Designing a nanobody against a pentapeptide repeat protein

The target is a pentapeptide repeat-containing protein from Micromonospora, possibly just one domain of it. The site lies in loops near the start of the chain, from G2 to L25, where leucines and valines mix with arginines, aspartates and a histidine.

Target sequence: GGADRRGAHLLGVDLRRVDLRRANLRGALLIGADLRGADLSLADVTGADLRGADLRGADLRRTLFLHQTQLDAARGDAHTGLPQTLTRPAHWTALPLTPVRQPARSPARRGRRR

The binder is a 122-residue nanobody (VHH). Residues are numbered sequentially along each chain, without an antibody numbering scheme.

Starting design: QVQLQESGGGSVQPGGSLTLSCAASGYTFSVVIVGWFRQAPGKENEGVAAILSVSPSTTYADSVKGRFTISRDNAKDTVYLRMNSLKPEDTAIYYCASSRAFSLRRSKYDYWGQGTQVTVSS

A model of the two together, with the target as the first chain:
Amino acid sequence: GGADRRGAHLLGVDLRRVDLRRANLRGALLIGADLRGADLSLADVTGADLRGADLRGADLRRTLFLHQTQLDAARGDAHTGLPQTLTRPAHWTALPLTPVRQPARSPARRGRRR
Amino acid sequence: QVQLQESGGGSVQPGGSLTLSCAASGYTFSVVIVGWFRQAPGKENEGVAAILSVSPSTTYADSVKGRFTISRDNAKDTVYLRMNSLKPEDTAIYYCASSRAFSLRRSKYDYWGQGTQVTVSS
């Protein structure tokens, strides 16, 4: 729209499996966002902050203006779809297969991935 | 901080239509997921519909699909709920709320409006 939401504050947001095709995410603060299984085809991620965002299973193959440094700062897996020009970060495949709950402290995380 | 104000409630006959508005003010950069909820007398608060500000994505409760449409005007920081084919069971206080999760679960919503009454009676 006219007054788009550039720089949207999406910290820790749960967008699992959401259709984000053609989304305007320019400058969005997606730190720690849960994007597992989301479809980001043709989404504009210019300047978006993806530190700690969870991209496992997300489709970024046609995502616009995605840079390697944004991927390197995020989490993903072998199922994350990537543009052909970018490299799957090595730390995505080095993670051990652990049970869902990890830290003995943050119970609020437990239900969110669903 | 963020403030949400509903408007547009009222009384209609069965089969009628109403459009509710949810105007956000204050720190609206944080208002990126808005949901509509309703509470009928003696019933629990239930999710009706939700929308993202950054994409066309919407979700609806099964009971309202095909009858209700959620939409937004980002320039006005306002979310709308167009309610068509209204039934007596749609009678409730309707609330808008903002969330950090794209969900119809009430527990995911942090900021709530005061509510607006919708009454559907013959």
């Amino acid at each position: 729209g006219g007054a788009d939401r550039r720089g949207a504050h999406l910290l820790g947001v749960d967008l699992r499996r959401v259709d984000l095709r053609r989304a305007n995410l320019r400058g969005a603060l997606l730190i720690g966002a849960d994007l597992r299984g989301a479809d980001l085809s043709l989404a504009d991620v210019t300047g978006a902050d993806l530190r700690g965002a969870d991209l496992r299973g997300a489709d970024l193959r046609r995502t616009l203006f995605l840079h390697q440094t944004q991927l390197d700062a995020a989490r993903g897996d072998a199922h994350t779809g990537l543009p052909q020009t970018l490299t799957r970060p090595a730390h995505w495949t080095a993670l051990p297969l652990t049970p869902v709950r990890q830290p003995a402290r943050s119970p609020a995380r437990r239900g969110r991935r669903r | 901080q963020v403030q949400l104000q509903e408007s547009g409630g009222g009384s209609v006959q069965p089969g009628g239509s109403l459009t509710l508005s949810c105007a956000a003010s204050g720190y609206t950069f944080s208002v990126v997921i808005v949901g509509w909820f309703r509470q009928a007398p003696g019933k629990e608060n239930e999710g009706v519909a939700a929308i993202l500000s950054v994409s066309p994505s919407t979700t609806y409760a099964d009971s309202v699909k095909g009858r209700f449409t959620i939409s937004r005007d980002n320039a006005k920081d306002t979310v709308y709920l167009r309610m068509n084919s209204l039934k007596p069971e749609d009678t409730a206080i309707y609330y808008c709320a903002s969330s950090r999760a794209f969900s119809l679960r009430r527990s995911k919503y942090d900021y709530w409006g005061q509510g607006t009454q919708v009454t559907v009676s013959s």

All structures and binding changes here are computational predictions, and none has been observed in an experiment.

At the start, all three of the binder's CDR loops meet the target. CDR1 lies against target H9 and L10, CDR2 reaches L15 and the stretch from D19 to L25, and CDR3 meets L11, D14 and V18. Every mutation is in the binder, and each variant is made from and compared with the best design so far.

1. Problem: What happens when Y27A/L52G shortens one residue in CDR1 and another in CDR2? Solution: The pair is predicted to impair binding severely. Binder Y27 originally hydrogen-bonds to and packs against target H9, while binder L52 rests on target L15. Alanine and glycine give up the groups that make these contacts, and the variant has no reliable pose. Either loss could be responsible, and the starting design stays.

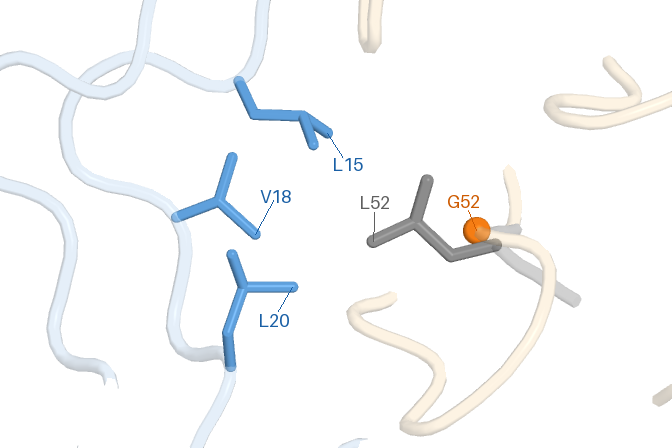
L52G near target L15, V18 and L20, with the variant laid onto the earlier pose and, as in all close-ups, the old side chain gray, the new one orange and target residues blue. Here and below, any dashes link polar atoms that lie close in one sampled model; the text counts only contacts that most of the models share.

2. Problem: How does the design fare with S55I, a hydrophobic replacement in CDR2? Solution: It scores below the starting design. The serine sits against target L20 and A23, whereas the isoleucine meets target L25, A28 and L30 in a different pose. The larger, branched side chain may not fit where serine does, and its new hydrophobic partners apparently do not compensate. S55 is kept.

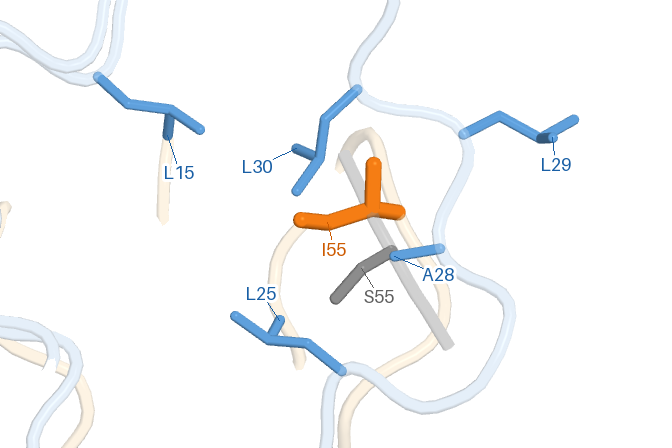
S55I with target L15, L25, A28, L29 and L30, the old binder laid onto the new pose.

3. Problem: What is the effect of T28V/V54I, in CDR1 and CDR2? Solution: Together they are predicted to improve binding. Binder T28 has no consistent target contact, but V28 hydrogen-bonds through its backbone to target R5. I54 keeps the valine's backbone-to-backbone hydrogen bond with target N24, though it loses the packing against L25. Both mutations add hydrophobic character, which may suit this leucine-rich site, but neither can be credited alone. Both are carried forward.

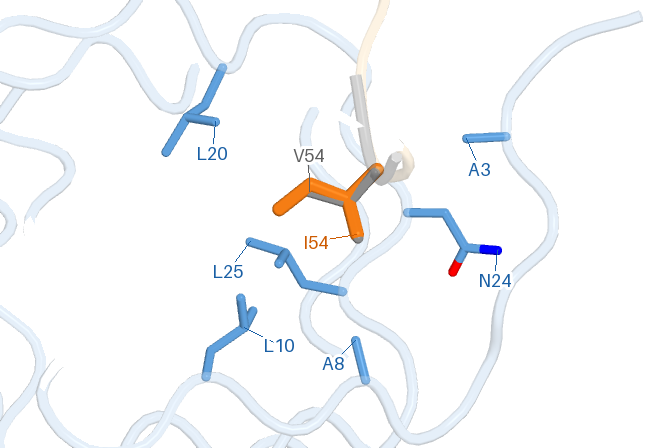
V54I with target A3, A8, L10, L20, N24 and L25.

4. Problem: What does L52Y do in CDR2? Solution: The variant is predicted to bind much more weakly. In the best design so far, binder L52 only grazes target L15, V18 and L20. With tyrosine there, no dependable pose emerges. A rigid ring with a polar hydroxyl may be hard to accommodate beside these aliphatic side chains, so the leucine stays.

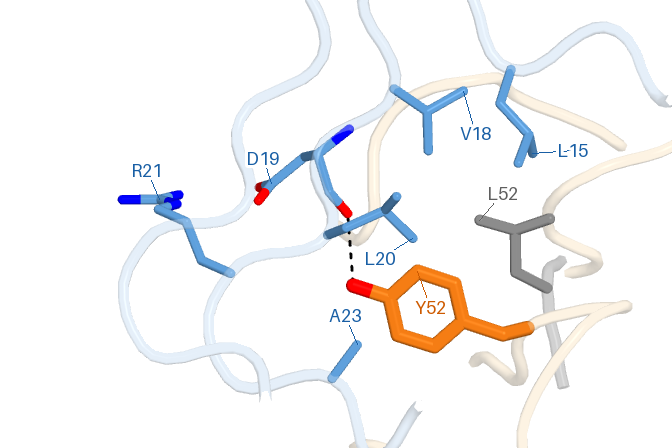
L52Y with target L15, V18, D19, L20, R21 and A23.

5. Problem: Does P56H, also in CDR2, make a difference? Solution: Predicted binding is essentially unchanged. Proline and histidine alike merely brush target R21. The position seems to lie at the rim of the interface, where even very different side chains can have little to do. The mutation is not adopted.

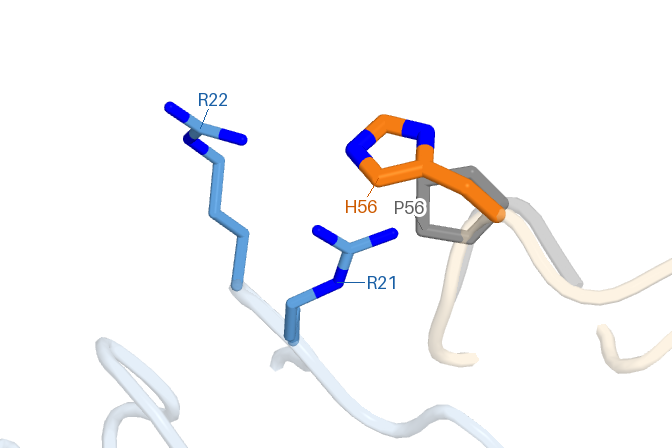
P56H with target R21 and R22.

6. Problem: How does L52F compare with the best design so far? Solution: It scores far below it. Where leucine lightly touches target L15, V18 and L20, phenylalanine packs against L10, L15 and L20. Binder I54 also gains contact with target A8, but binder F29 loses its packing on target H9. The ring may wedge into the hydrophobic patch at the expense of the fit elsewhere. Since phenylalanine has no hydroxyl, polarity alone is unlikely to explain the tyrosine result, and bulk or shape is the likelier shared cause. L52 remains.

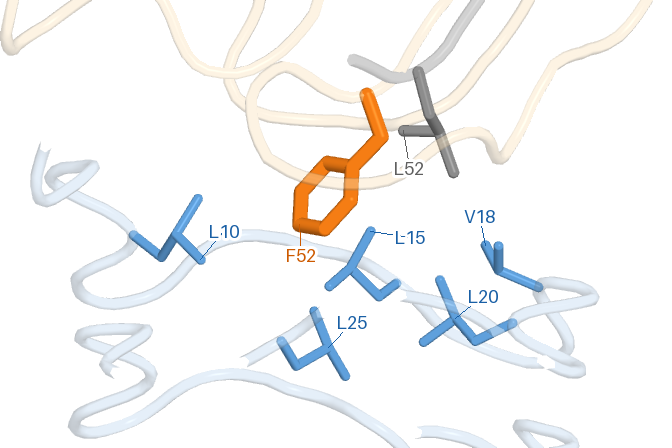
L52F with target L10, L15, V18, L20 and L25.

7. Problem: What follows from F29L, an aromatic-to-aliphatic swap in CDR1? Solution: This mutation is predicted to boost binding. Binder L29 keeps both the packing and the backbone-to-backbone hydrogen bond that F29 makes with target H9, and it adds packing against target R5. The backbone of binder V31 now hydrogen-bonds to R5 too, although binder S55 loses its packing on target L20. The smaller, more flexible leucine plausibly lets CDR1 settle closer to the arginine. F29L is carried forward.

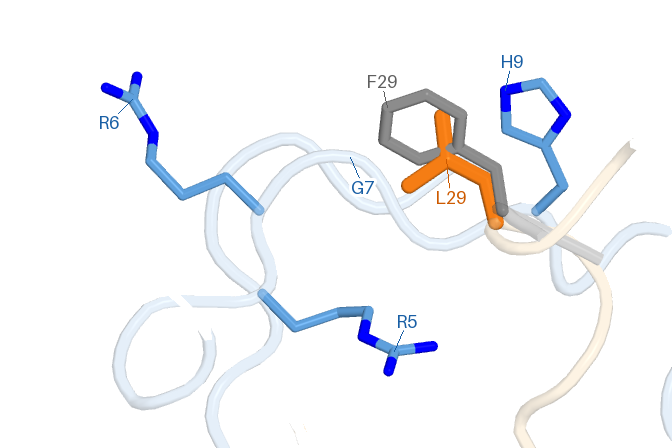
F29L with target R5, R6, G7 and H9.

8. Problem: What comes of rearranging charge in CDR3 with F102R/R105D? Solution: The variant is predicted to bind far more weakly. Binder F102 packs on target V18 and shares a backbone-to-backbone hydrogen bond with target D14. R102 only skims both, forming no salt bridge with the aspartate, and binder A101 loses its packing on D14. Position 105 has no stable target contact before or after. Losing the hydrophobic ring is the more evident explanation, but the charge reversal could contribute. Neither mutation is kept.

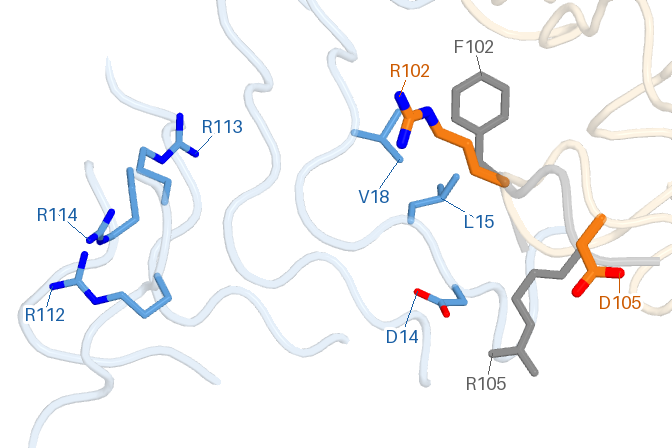
F102R/R105D with target D14, L15, V18 and R112 to R114.

9. Problem: What does the longer, polar side chain of A101Q do in CDR3? Solution: It is predicted to diminish binding. Alanine and glutamine both pack against target D14, so the contacts do not explain the drop. Glutamine might pay for lost flexibility and lost contact with water without gaining a hydrogen bond in return. A101 stays.

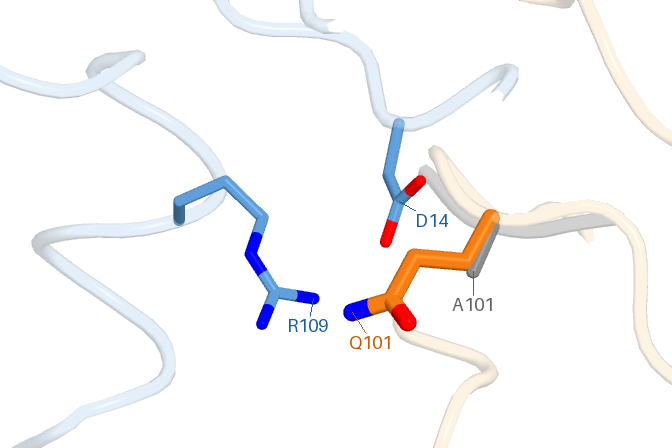
A101Q with target D14 and R109, the old binder laid onto the new pose.

10. Problem: How does Y27L/R100Y, spanning CDR1 and CDR3, fare? Solution: It scores well below the best design so far, a large drop. Binder L27 loses the tyrosine's hydrogen bond and packing with target H9. Y100 keeps the backbone-to-backbone bond with target D14, but trades the arginine's hydrogen bond to the backbone of target L11 for packing on V13. Binder S53 and S55 gain packing on target R5 and L20, respectively. These gains seem not to repay the lost hydrogen bonds, though the two mutations cannot be separated. Both are dropped.

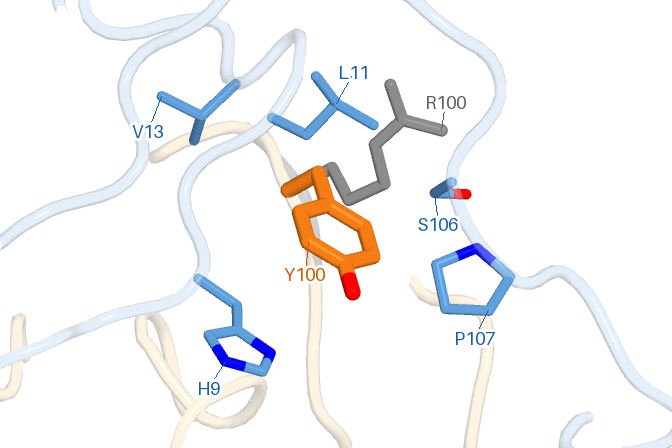
R100Y with target H9, L11, V13, S106 and P107, the old binder laid onto the new pose.

11. Problem: What is the result of Y27A/F102W, in the same two loops? Solution: The pair is predicted to bind more tightly. Binder A27 gives up the tyrosine's contacts with target H9, while W102 retains the backbone bond with target D14 and the packing on V18. The larger ring may cover the valine better, but the contacts show no new partner and neither mutation is tested alone. Y27 is evidently dispensable in this setting, which shifts suspicion toward L52G in variant 1 and R100Y in variant 10. Both new mutations are carried forward.

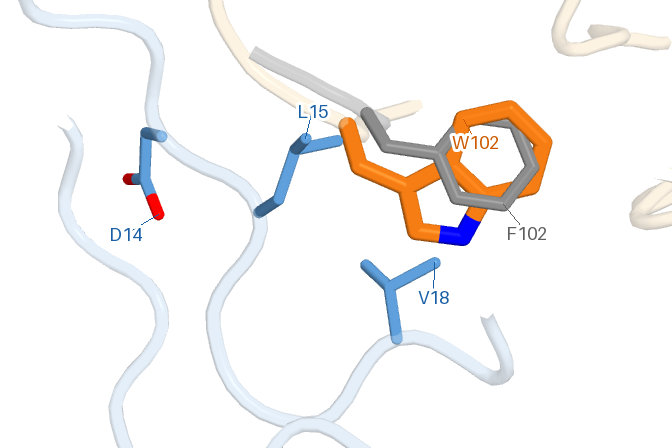
F102W with target D14, L15 and V18.

12. Problem: What do the conservative CDR2 swaps L52V/I54L do? Solution: They are predicted to impair binding sharply. The shorter V52 still grazes target V18 and L20 but no longer reaches L15. Binder L54 packs on target L10 and lacks the isoleucine's backbone bond with target N24. Binder S55 gains a hydrogen bond to the backbone of target D19 and loses its packing on A23. The loop appears sensitive to side-chain shape even when hydrophobicity is preserved, though either swap could be the cause. Neither is adopted.

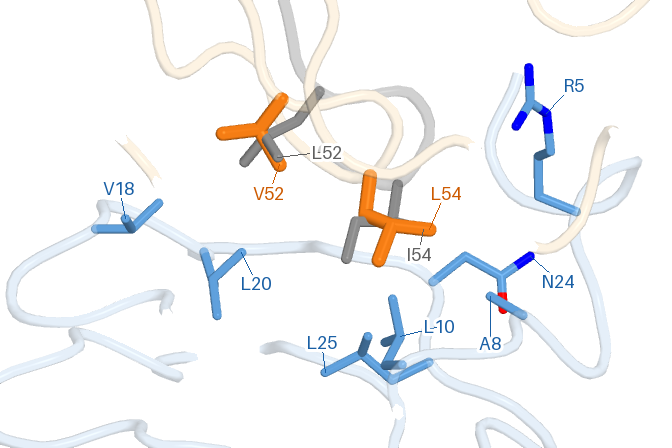
L52V/I54L with target R5, A8, L10, V18, L20, N24 and L25.

13. Problem: What happens with L52R/I54L? Solution: The variant scores far below the best design so far. No credible pose is found, so nothing can be said about what replaces L52's light contacts with target L15, V18 and L20, or I54's backbone bond with target N24. A long, charged arginine probably suits that hydrophobic patch poorly, but I54L may share the blame. Both are set aside.

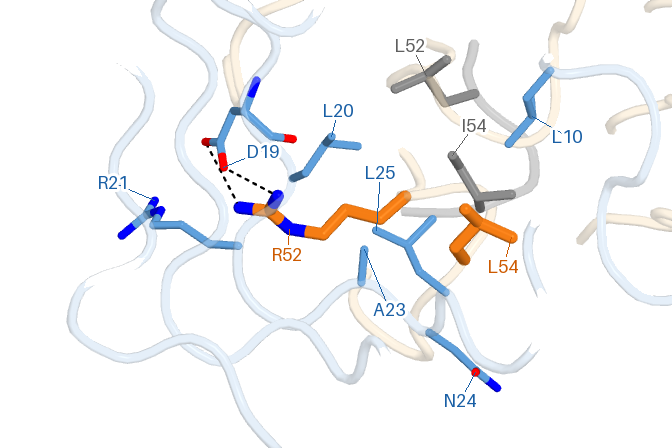
L52R/I54L with target L10, D19, L20, R21, A23, N24 and L25.

14. Problem: How does I54T affect the design? Solution: It is predicted to diminish binding. Threonine keeps the backbone bond with target N24 and adds packing on L25, while binder L52 packs more closely on target L15, so lost contacts do not account for the result. Threonine branches at the beta carbon as isoleucine does, which may preserve the loop's shape, but its hydroxyl may be less welcome among the target's leucines. I54 is retained.

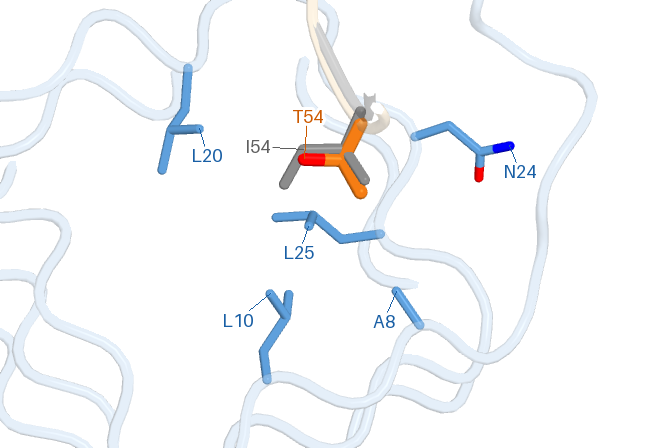
I54T with target A8, L10, L20, N24 and L25.

15. Problem: And what about I54N? Solution: Binding is predicted to be much weaker. Isoleucine's backbone pairs with target N24, whereas the asparagine variant cannot be placed with confidence. Asparagine is polar and lacks the beta branch shared by valine, isoleucine and threonine, so it may give up both the chemistry and the shape that suit this position. The isoleucine stays.

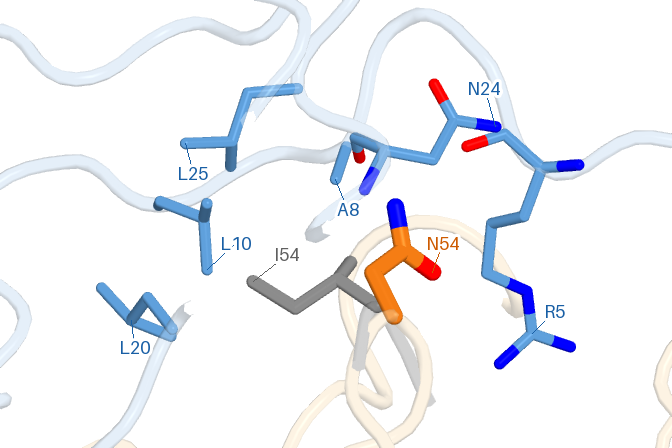
I54N with target R5, A8, L10, L20, N24 and L25, the variant laid onto the earlier pose.

16. Problem: What is the effect of I33G/L52G, in CDR1 and CDR2? Solution: The pair is predicted to impair binding greatly. Binder I33 lightly touches target V13 and L15, and binder L52 does the same with target L15, V18 and L20. With glycine at both positions, no trustworthy pose is obtained. Removing these side chains may leave a hollow over the hydrophobic patch and loosen the loops, though their separate effects are unknown. Neither mutation is kept.

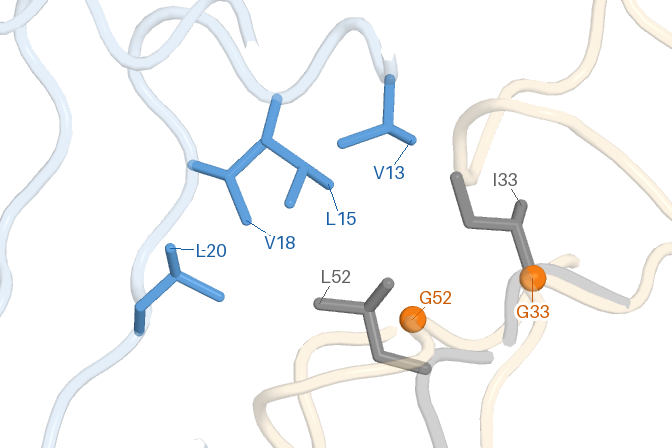
I33G/L52G with target V13, L15, V18 and L20, the variant laid onto the earlier pose.

The best design overall is variant 11, which carries Y27A/T28V/F29L/V54I/F102W. It scores far above the starting design, and its interface is predicted with confidence.

Final design: QVQLQESGGGSVQPGGSLTLSCAASGAVLSVVIVGWFRQAPGKENEGVAAILSISPSTTYADSVKGRFTISRDNAKDTVYLRMNSLKPEDTAIYYCASSRAWSLRRSKYDYWGQGTQVTVSS

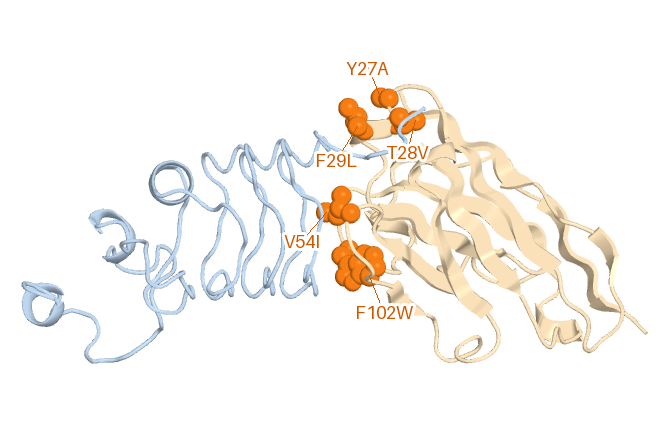
The whole final complex, with the target pale blue, the binder pale orange and the side chains that differ from the start as orange spheres.

The predictions favor a binder that combines backbone hydrogen bonds with carefully sized hydrophobic side chains. In CDR1, leucine is preferred to phenylalanine at 29, where it packs on target G7 and H9 and pairs with the H9 backbone. Binder V32 covers target L10, and position 27 can do without its ring. From the framework, N74 packs on target R5 and D77 forms a salt bridge with it, although neither position is varied here.

In CDR2, the predictions favor leucine at 52, despite its light contacts, and a beta-branched hydrophobic residue at 54, whose backbone pairs with target N24. A small serine suits 55, beside target L20 and A23, and binder S57 hydrogen-bonds to the backbone of target D19. In CDR3, they favor keeping R100 for its bonds to the backbone of target L11 and D14, a small alanine at 101 against D14, and an aromatic residue at 102 over target V18.

The changes to avoid, by these predictions, are aromatic rings at 52, polar side chains at 54, and the extra bulk of isoleucine at 55 or glutamine at 101. Glycine, valine or arginine at 52, glycine at 33, leucine at 54, tyrosine at 100 and arginine at 102 also look unfavorable, though each is seen only alongside another mutation.